The starting design is a nanobody of 121 residues, modelled against 2,5-diamino-6-ribosylamino-4(3H)-pyrimidinone 5'-phosphate reductase from the Stenosarchaea group. It lies across two helical stretches of the target and reaches the neighbouring strands with its CDR3 loop. All structures and outcomes here are computed predictions, and none has been measured in an experiment.

The target sequence is: MRPYVIINAAMSADGKLATRERKQTKISGPDDFLRVDRLRADSDAIMVGIGTILSDDPSLRLKSDEYAAVRKAGGKDPHPMRVVIDSAARMPADGDMFKKGLGRVVVFVSDKAPKEKCDALREKATVISAGKESVDLAVVLDELAKLGVDKLMVEGGATLLWSFFSSGLFDEIRIYIGALIIGGKDAPTFADGAGFTDPEEFTRLSLKNIEKIDDGVLLTWIKKA

The starting nanobody is: EVQLVESGGGLVQPGGSLTLSCAASGSILSIEVMAWYRQAPGKKRELVAGININGRTRYMDSVKGRFTISRDNAKNSVYLQMNSLRAEDTAVYYCTAYALAGGRTFRDIYWGQGTLVTVSS

Backbone model:
């Protein structure tokens, strides 16, 4: 039995996650950042791909002391588990993810990951091999279920998101559309990858909710069975 | 919207007992956590006890063995039985709920207005 998977991302009005140089661009406003922090508080684990780690050096921390306290009051760790998908074990061992008091770190690698790099990461994180050439998300989700994850929040980036869309291993999408145009035919989009060309293969969604937040809009979609 | 109403505060002698009650009302789909916090004058608000929807409890160290939290999920209510009260237990006690309200897609934290407990001879 796998976790319930919520994909959460922000994009420009023209569907871009970042500029064509792949630099992190601020799309969310303050109320949307608060919404994201609330979703983190409501999740057992928060997942990103290695590309996001290398570009942004995020902590993935739950920022609200109040929500951390409510988790603790309910018998959970104050901070969600933080998960990185990193087929080749490229994650630096000294990044913001490893600052104390921010929650457990789990890194999924492939069998091709260099042993020395995996061993270095094991000093600060749980490292799990999940796949031969690249990380296999079905295996990842099974392993997360064994670790007690019932609800997984996936925060991106574009490559990881396409892996979830193409495999169908997600349940819900929450996408914030910010009030800006980024442009660029080479800028990353919400679903970069090979793409579907047959309409029968298109992933179908049900619209669950529309909410104005800051100057933009949050859409909540549920995957159709 | 969710509203929380506390009751049961008052003046009590050291070594005495009180029971605090809190009822949640409004459009409520579920309440994951109910908890009691307290704040004495000049001090930071602190968690006293929490209880999740499955009945798992957590207590601050100084109240373990003296206080008991319980909840009635059918009534959306939480209770704090306080025994062997001490002067340092004097504070305003606040009820909280981590709840999914009707029409919402994620849980929020709701707070009561507080009830004063004074432990004095």
């Amino acid at each position: 039995m796998r976790p319930y998977v919520i994909i959460n991302a922000a994009m420009s009005a023209d569907g871009k996650l970042a500029t064509r140089e792949r630099k992190q661009t601020k799309i969310s406003g303050p109320d949307d950042f608060l919404r994201v922090d609330r979703l983190r508080a409501d999740s057992d684990a928060i997942m990103v791909g290695i590309g996001t780690i290398l570009s942004d050096d995020p902590s993935l921390r739950l920022k609200s002391d109040e929500y951390a306290a409510v988790r603790k009051a309910g018998g959970k760790d104050p901070h969600p588990m933080r998960v990185v998908i990193d087929s080749a074990a490229r994650m630096p061992a000294d990044g913001d993810m490893f600052k104390k008091g921010l929650g457990r770190v789990v890194v999924f690698v492939s069998d091709k990951a260099p042993k020395e790099k995996c061993d270095a990461l094991r000093e600060k994180a749980t490292v799990i091999s999940a796949g031969k050439e690249s990380v296999d998300l079905a295996v990842v989700l099974d392993e997360l279920a064994k670790l007690g994850v019932d609800k997984l929040m996936v925060e991106g980036g574009a490559t990881l998101l396409w892996s979830f869309f193409s495999s169908g291993l997600f349940d819900e999408i929450r996408i914030y559309i910010g009030a800006l145009i980024i442009g660029g035919k080479d800028a990353p989009t919400f679903a970069d990858g090979a793409g579907f060309t047959d309409p029968e293969e298109f992933t179908r969604l049900s619209l669950k909710n529309i909410e104005k937040i800051d100057d933009g809009v949050l859409l909540t979609w549920i995957k159709k069975a | 919207e969710v509203q929380l109403v506390e009751s049961g505060g008052g003046l009590v002698q050291p070594g005495g007992s009180l029971t605090l009650s809190c009822a949640a009302s409004g459009s409520i789909l579920s309440i994951e956590v109910m908890a009691w916090y307290r704040q004495a004058p000049g001090k930071k608000r602190e968690l006293v006890a929490g209880i999740n929807i499955n009945g798992r409890t957590r207590y601050m160290d100084s109240v373990k063995g003296r206080f008991t939290i319980s909840r009635d999920n059918a009534k959306n209510s939480v209770y704090l039985q306080m025994n062997s009260l001490r002067a340092e237990d004097t504070a305003v006690y606040y009820c909280t709920a981590y709840a999914l309200a009707g029409g919402r897609t994620f849980r929020d934290i709701y707070w009561g207005q507080g009830t004063l407990v004074t432990v004095s001879s």

Numbering runs sequentially along each chain and follows no antibody scheme. The binder's V33, L47, Y98, I109 and W111 cover the target helix from E66 to G74, while N52, R56 and R58 of CDR2 gather around its end. In CDR3, Y98 and R107 engage target D42, F106 and D108 meet target R38, and T105 reaches target R174 and N209.

What happens with Y98→N and I109→R together in CDR3? Y98 hydrogen bonds to target D42 and rests against target Y67 and V70, while I109 touches target E66, Y67 and V70. The pair is strongly disfavored by the calculation, and the nanobody has no reliable placement. Putting polar groups on a largely hydrophobic patch is a plausible cause, though the two effects cannot be separated.

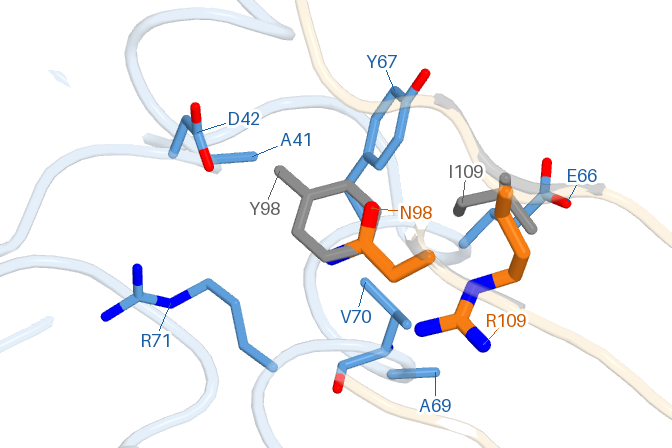
Y98→N and I109→R are overlaid on the earlier pose near target D42, E66, Y67 and V70, with old side chains gray, new ones orange and target residues blue. Each close-up shows one of several predicted models, with close polar atoms joined by dashes; the text follows the consensus of the predictions, so the two can differ.

How does I109→M fare on that same patch of target E66, Y67 and V70? It is predicted to be very harmful, leaving the binding geometry uncertain. Methionine is also hydrophobic, so the compact, branched shape of isoleucine may be what matters.

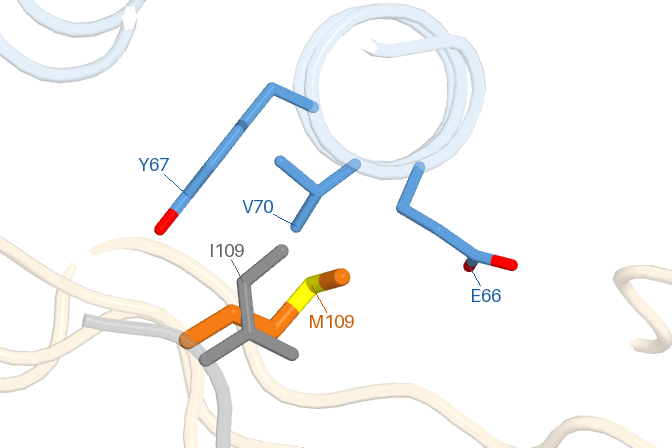
I109→M is shown beside target E66, Y67 and V70.

What if I109→Y puts a ring where isoleucine meets target E66, Y67 and V70? This is expected to hurt badly, and no dependable complex emerges. Every substitute tried here is longer than isoleucine, which suggests that space is limited.

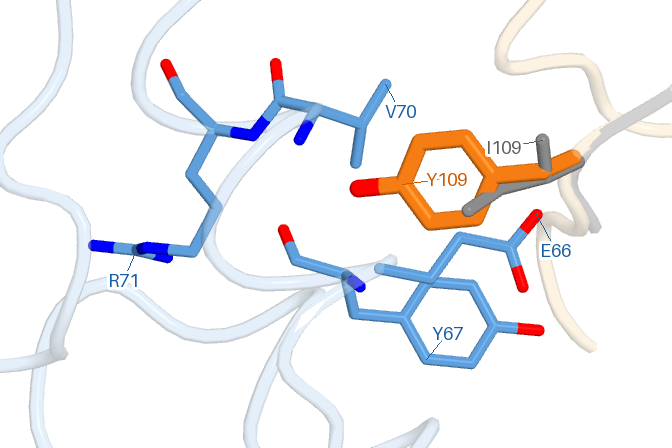
I109→Y is laid onto the earlier pose by target E66, Y67, V70 and R71.

What comes of pairing V33→F with R107→F? V33, in CDR1, sits against target V70, A73 and G74, and R107 forms a salt bridge with target D42. The calculation strongly disfavors the pair and cannot place it with confidence. Crowding at the helix, removal of the charge facing target D42, or both could be responsible.

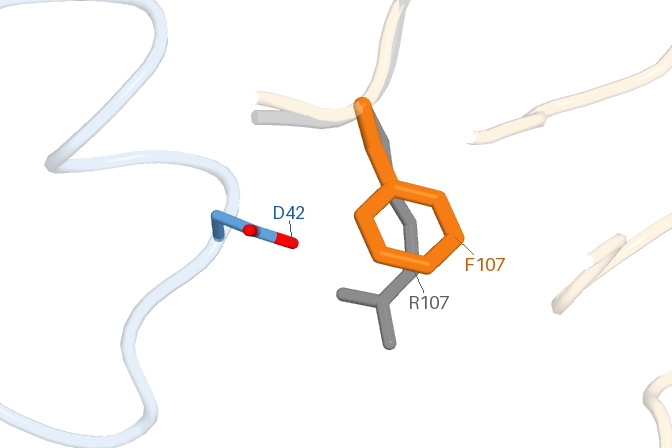
R107→F is superimposed on the earlier pose next to target D42.

How does the design respond to Y98→F alone? This keeps the ring that touches target Y67 and V70 and removes the hydroxyl that bonds to target D42. The replacement is predicted to be very harmful, with no settled pose. Since only the hydroxyl differs, its hydrogen bond probably helps to anchor CDR3.

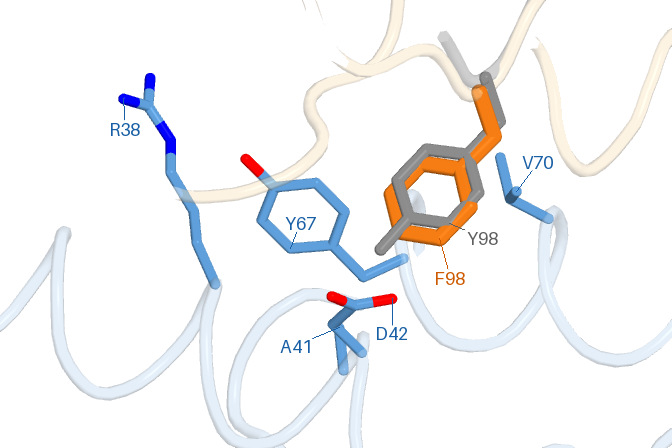
Y98→F appears among target R38, A41, D42, Y67 and V70.

What about G50→S with T105→M? G50, in CDR2, only grazes target A73, while T105 touches target N209 and hydrogen bonds through its backbone to target R174. The combination is expected to hurt. Its placement is too uncertain for contacts to explain the result or single out either replacement.

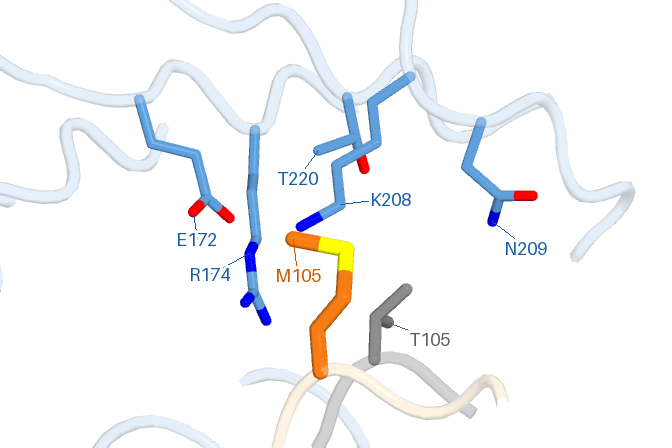
T105→M is drawn with target E172, R174, K208, N209 and T220.

What does G50→Y do to the glycine's faint contact with target A73? It is disfavored by the calculation. The tyrosine does press on target A73, and binder N52, T105 and D108 gain contacts, but V33 loses target V70 and G74, and framework L47 loses target A73. A side chain here seems to disturb how its neighbours sit on the helix.

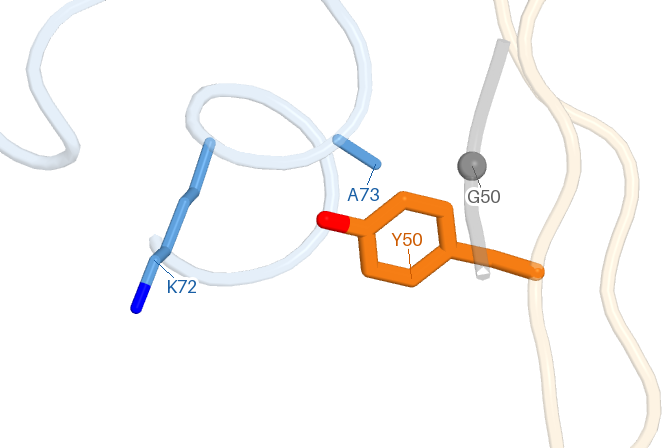
G50→Y is shown near target K72 and A73.

What follows when F106→D puts an acid in place of the CDR3 ring lying against target R35 and R38? The replacement is predicted to be helpful and gives the best design so far. D106 forms salt bridges with target K151 and R174 and touches target L39. That charge pairing probably outweighs the nearby negative charge of target D42 and some lost contacts, including the bond from binder R56 to the backbone of target G75.

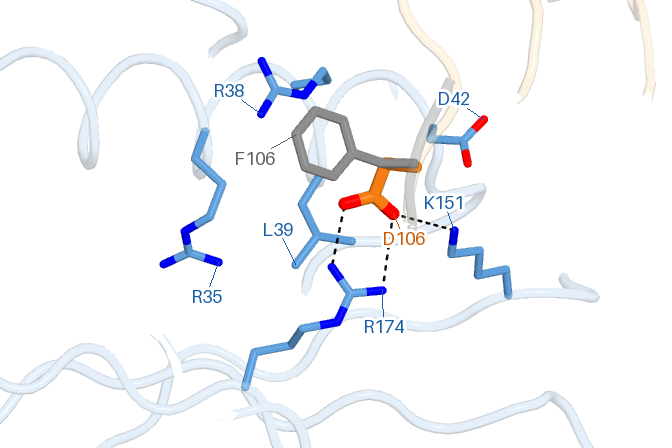
F106→D is surrounded by target R35, R38, L39, D42, K151 and R174.

With D106 carried forward, how does V33→M fare where valine meets target V70, A73 and G74? It is expected to hurt greatly, and the model finds no convincing arrangement. The target's small alanine and glycine let the helix come close, perhaps too close for a longer side chain.

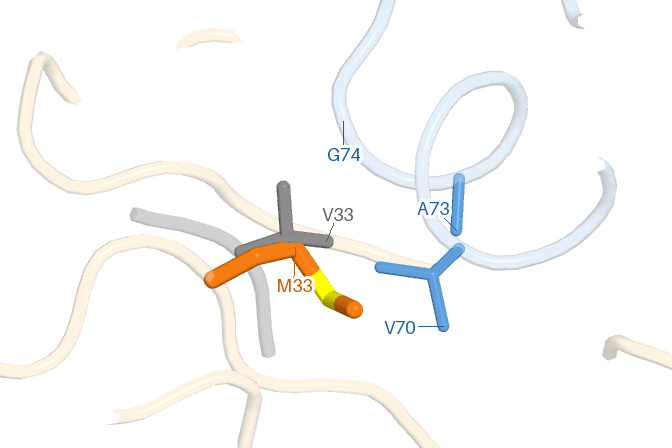
V33→M faces target V70, A73 and G74.

What happens if CDR2 takes both G50→Q and N52→R? G50 skims target A73, while N52 rests on target G74 and hydrogen bonds to its backbone. The pair is predicted to be very harmful and yields no trustworthy pose. Added bulk at the helix end or removal of the asparagine's bond could each account for this.

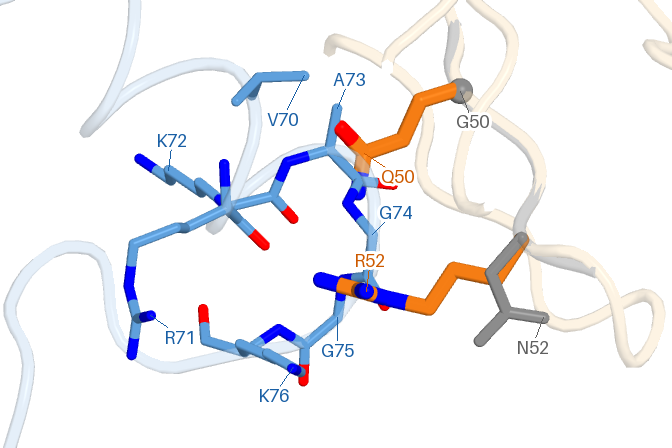
G50→Q and N52→R are overlaid on the earlier pose along target V70 to K76.

How do V33→L and Y98→F behave together? V33 contacts target V70, A73 and G74, while Y98 touches target V70 and bonds to target D42. They are strongly disfavored by the calculation. L33 keeps the valine's partners and F98 lies against target D42 and V70, but the hydroxyl's bond is gone and binder N52 lets go of target G74. New contacts from binder R58 and T105 apparently cannot make up for those losses.

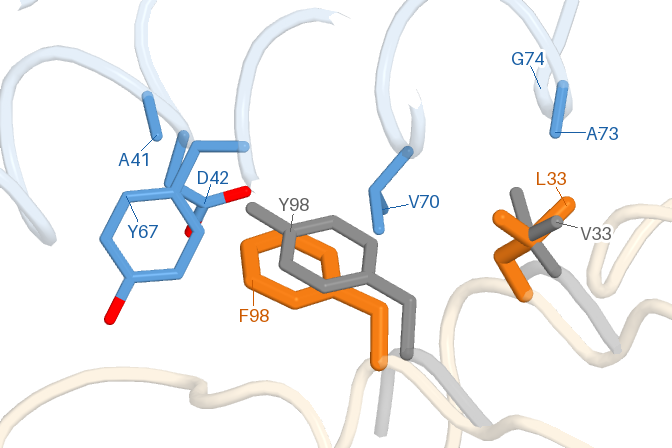
V33→L and Y98→F are shown with target D42, Y67, V70, A73 and G74.

What is the effect of D108→P, where the CDR3 aspartate has a salt bridge to target R38 and a hydrogen bond to target Y67? It is expected to hurt. Proline still touches target R38 but makes neither polar interaction, and binder D106 trades its bridge to target R174 for one to R38. The rigid ring may constrain the loop, or the site may prefer a polar group.

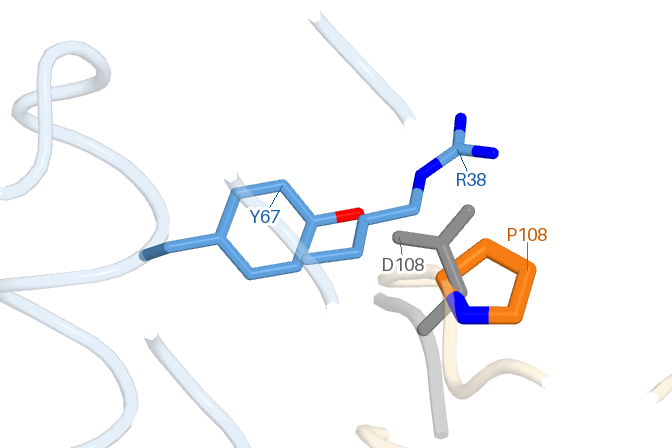
D108→P sits beside target R38 and Y67.

What do R56→Y and T105→N bring? In the best design so far, R56 has no stable contact with the target, and T105 hydrogen bonds to target R174. The pair is favored by the calculation, and both are carried forward. Y56 lies on target G74 and G75, while N105 touches target R174 and bonds to target T220. Glycines expose backbone that suits a flat ring, although either replacement could supply the gain.

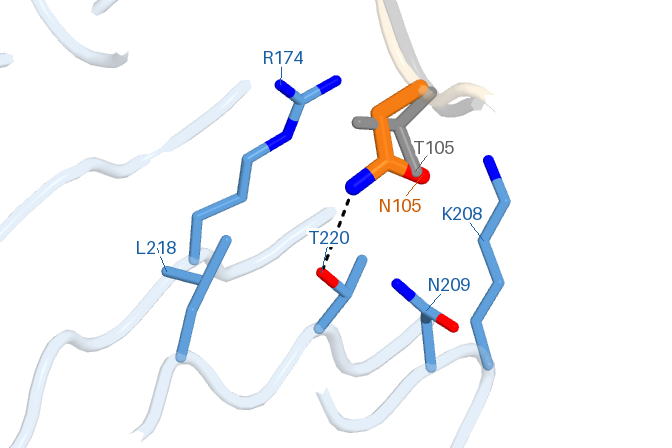
T105→N is drawn against target R174, K208, N209, L218 and T220.

How does D108→T fare, given that the aspartate still pairs with target R38 and bonds to target Y67? It is expected to help and joins the best design so far. Threonine only brushes those residues, but binder Y98 regains target Y67 and framework W111 bonds to target E66. Meanwhile, V33 loses target V70, and D106 loses target L39 and K151. These mixed changes do not clearly explain the gain, though threonine retains the polarity and backbone NH that proline lacks.

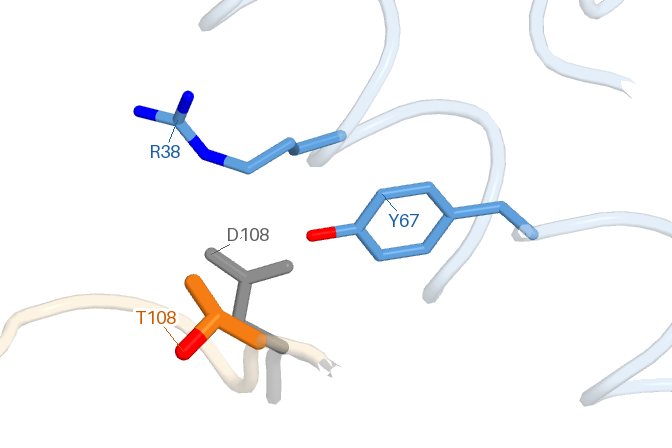
D108→T is shown next to target R38 and Y67.

What results from Y56→W with R107→G? Y56 covers target G74 and G75, and R107 holds its salt bridge to target D42. The pair is predicted to be very harmful, and the nanobody's position becomes uncertain. Both trials that remove R107 fare badly, hinting that its bridge matters, but each also enlarges another residue.

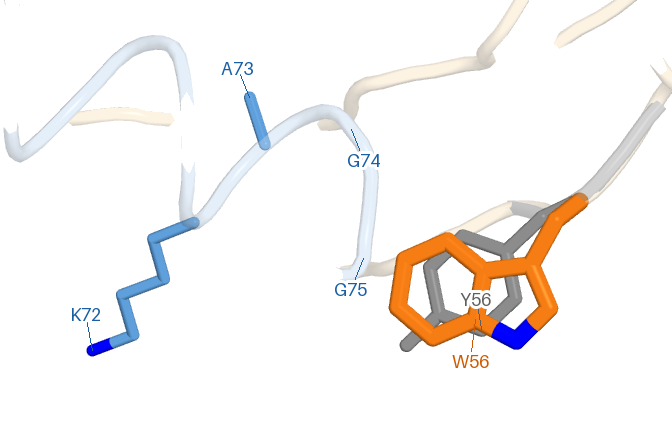
Y56→W is laid onto the earlier pose by target K72, A73, G74 and G75.

What if Y98→F is combined with N105→S? Y98 bonds to target D42 and touches target Y67 and V70, while N105 bonds to target T220. This variant is disfavored by the calculation. F98 keeps the ring contacts without the hydrogen bond, and S105 hardly reaches target R174, N209 and T220. The missing hydroxyl is the likelier cause, given the trial of Y98→F alone.

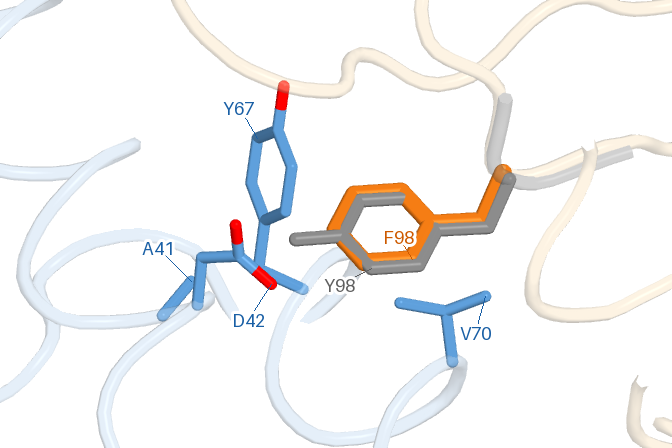
Y98→F appears with target A41, D42, Y67 and V70.

And what if N105→S is combined with R58→Y? N105 bonds to target T220, and R58 lies against target K72, bringing like charges together. The pair is predicted to be helpful, and both are kept. Y58 rests on target K72 and A73, while S105 bonds to target E211 and, through its backbone, to target R174. Binder D106 switches its bridge from target R174 to R38, and the backbone of I109 gains a bond to target Y67. Relief of charge repulsion is a plausible reason, though neither replacement is tested alone.

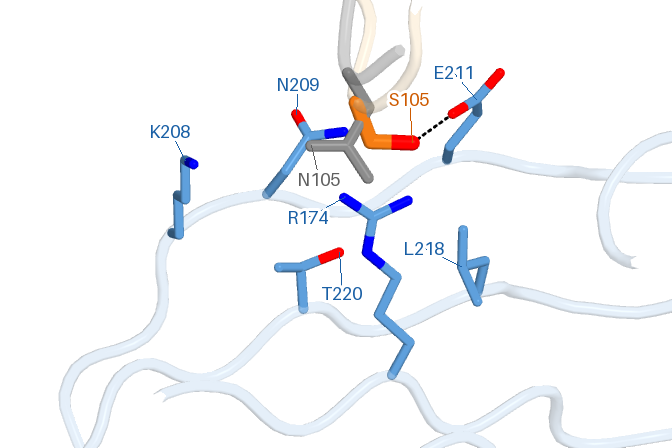
N105→S is shown among target R174, N209, E211, L218 and T220.

This variant is the best of the series and is strongly favored over the start by the calculation, with a confidently predicted interface. Its net replacements are R56→Y, R58→Y, T105→S, F106→D and D108→T.

Its sequence is: EVQLVESGGGLVQPGGSLTLSCAASGSILSIEVMAWYRQAPGKKRELVAGININGYTYYMDSVKGRFTISRDNAKNSVYLQMNSLRAEDTAVYYCTAYALAGGRSDRTIYWGQGTLVTVSS

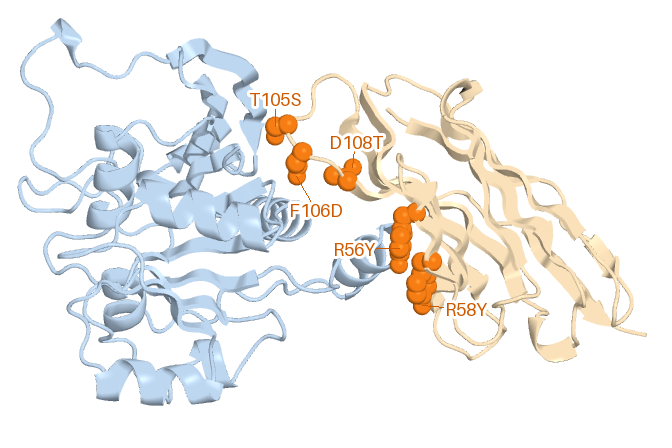
The whole complex shows the target in pale blue and the binder in pale orange, with side chains that differ from the start as orange spheres.

Against this target, the predictions favor a close fit on the helix from E66 to G74. That means compact, branched side chains at binder V33 and I109, glycine at 50, and tyrosine at 98, whose ring covers target Y67 and V70 while its hydroxyl bonds to target D42. Framework Y37, L47 and W111 complete this face. At the helix end, the favored design keeps N52 bonded to the backbone of target G74 and has tyrosines in place of arginines at 56 and 58.

Along CDR3, the predictions favor a small polar residue at 105, an acid at 106 within reach of target R38, K151 or R174, and threonine at 108, with R107 retained opposite target D42. They argue against longer side chains at binder 33 and 109, added bulk at 50, proline at 108 and loss of the Y98 hydroxyl. Replacing binder N52 or R107 also looks risky, though that evidence comes only from paired replacements.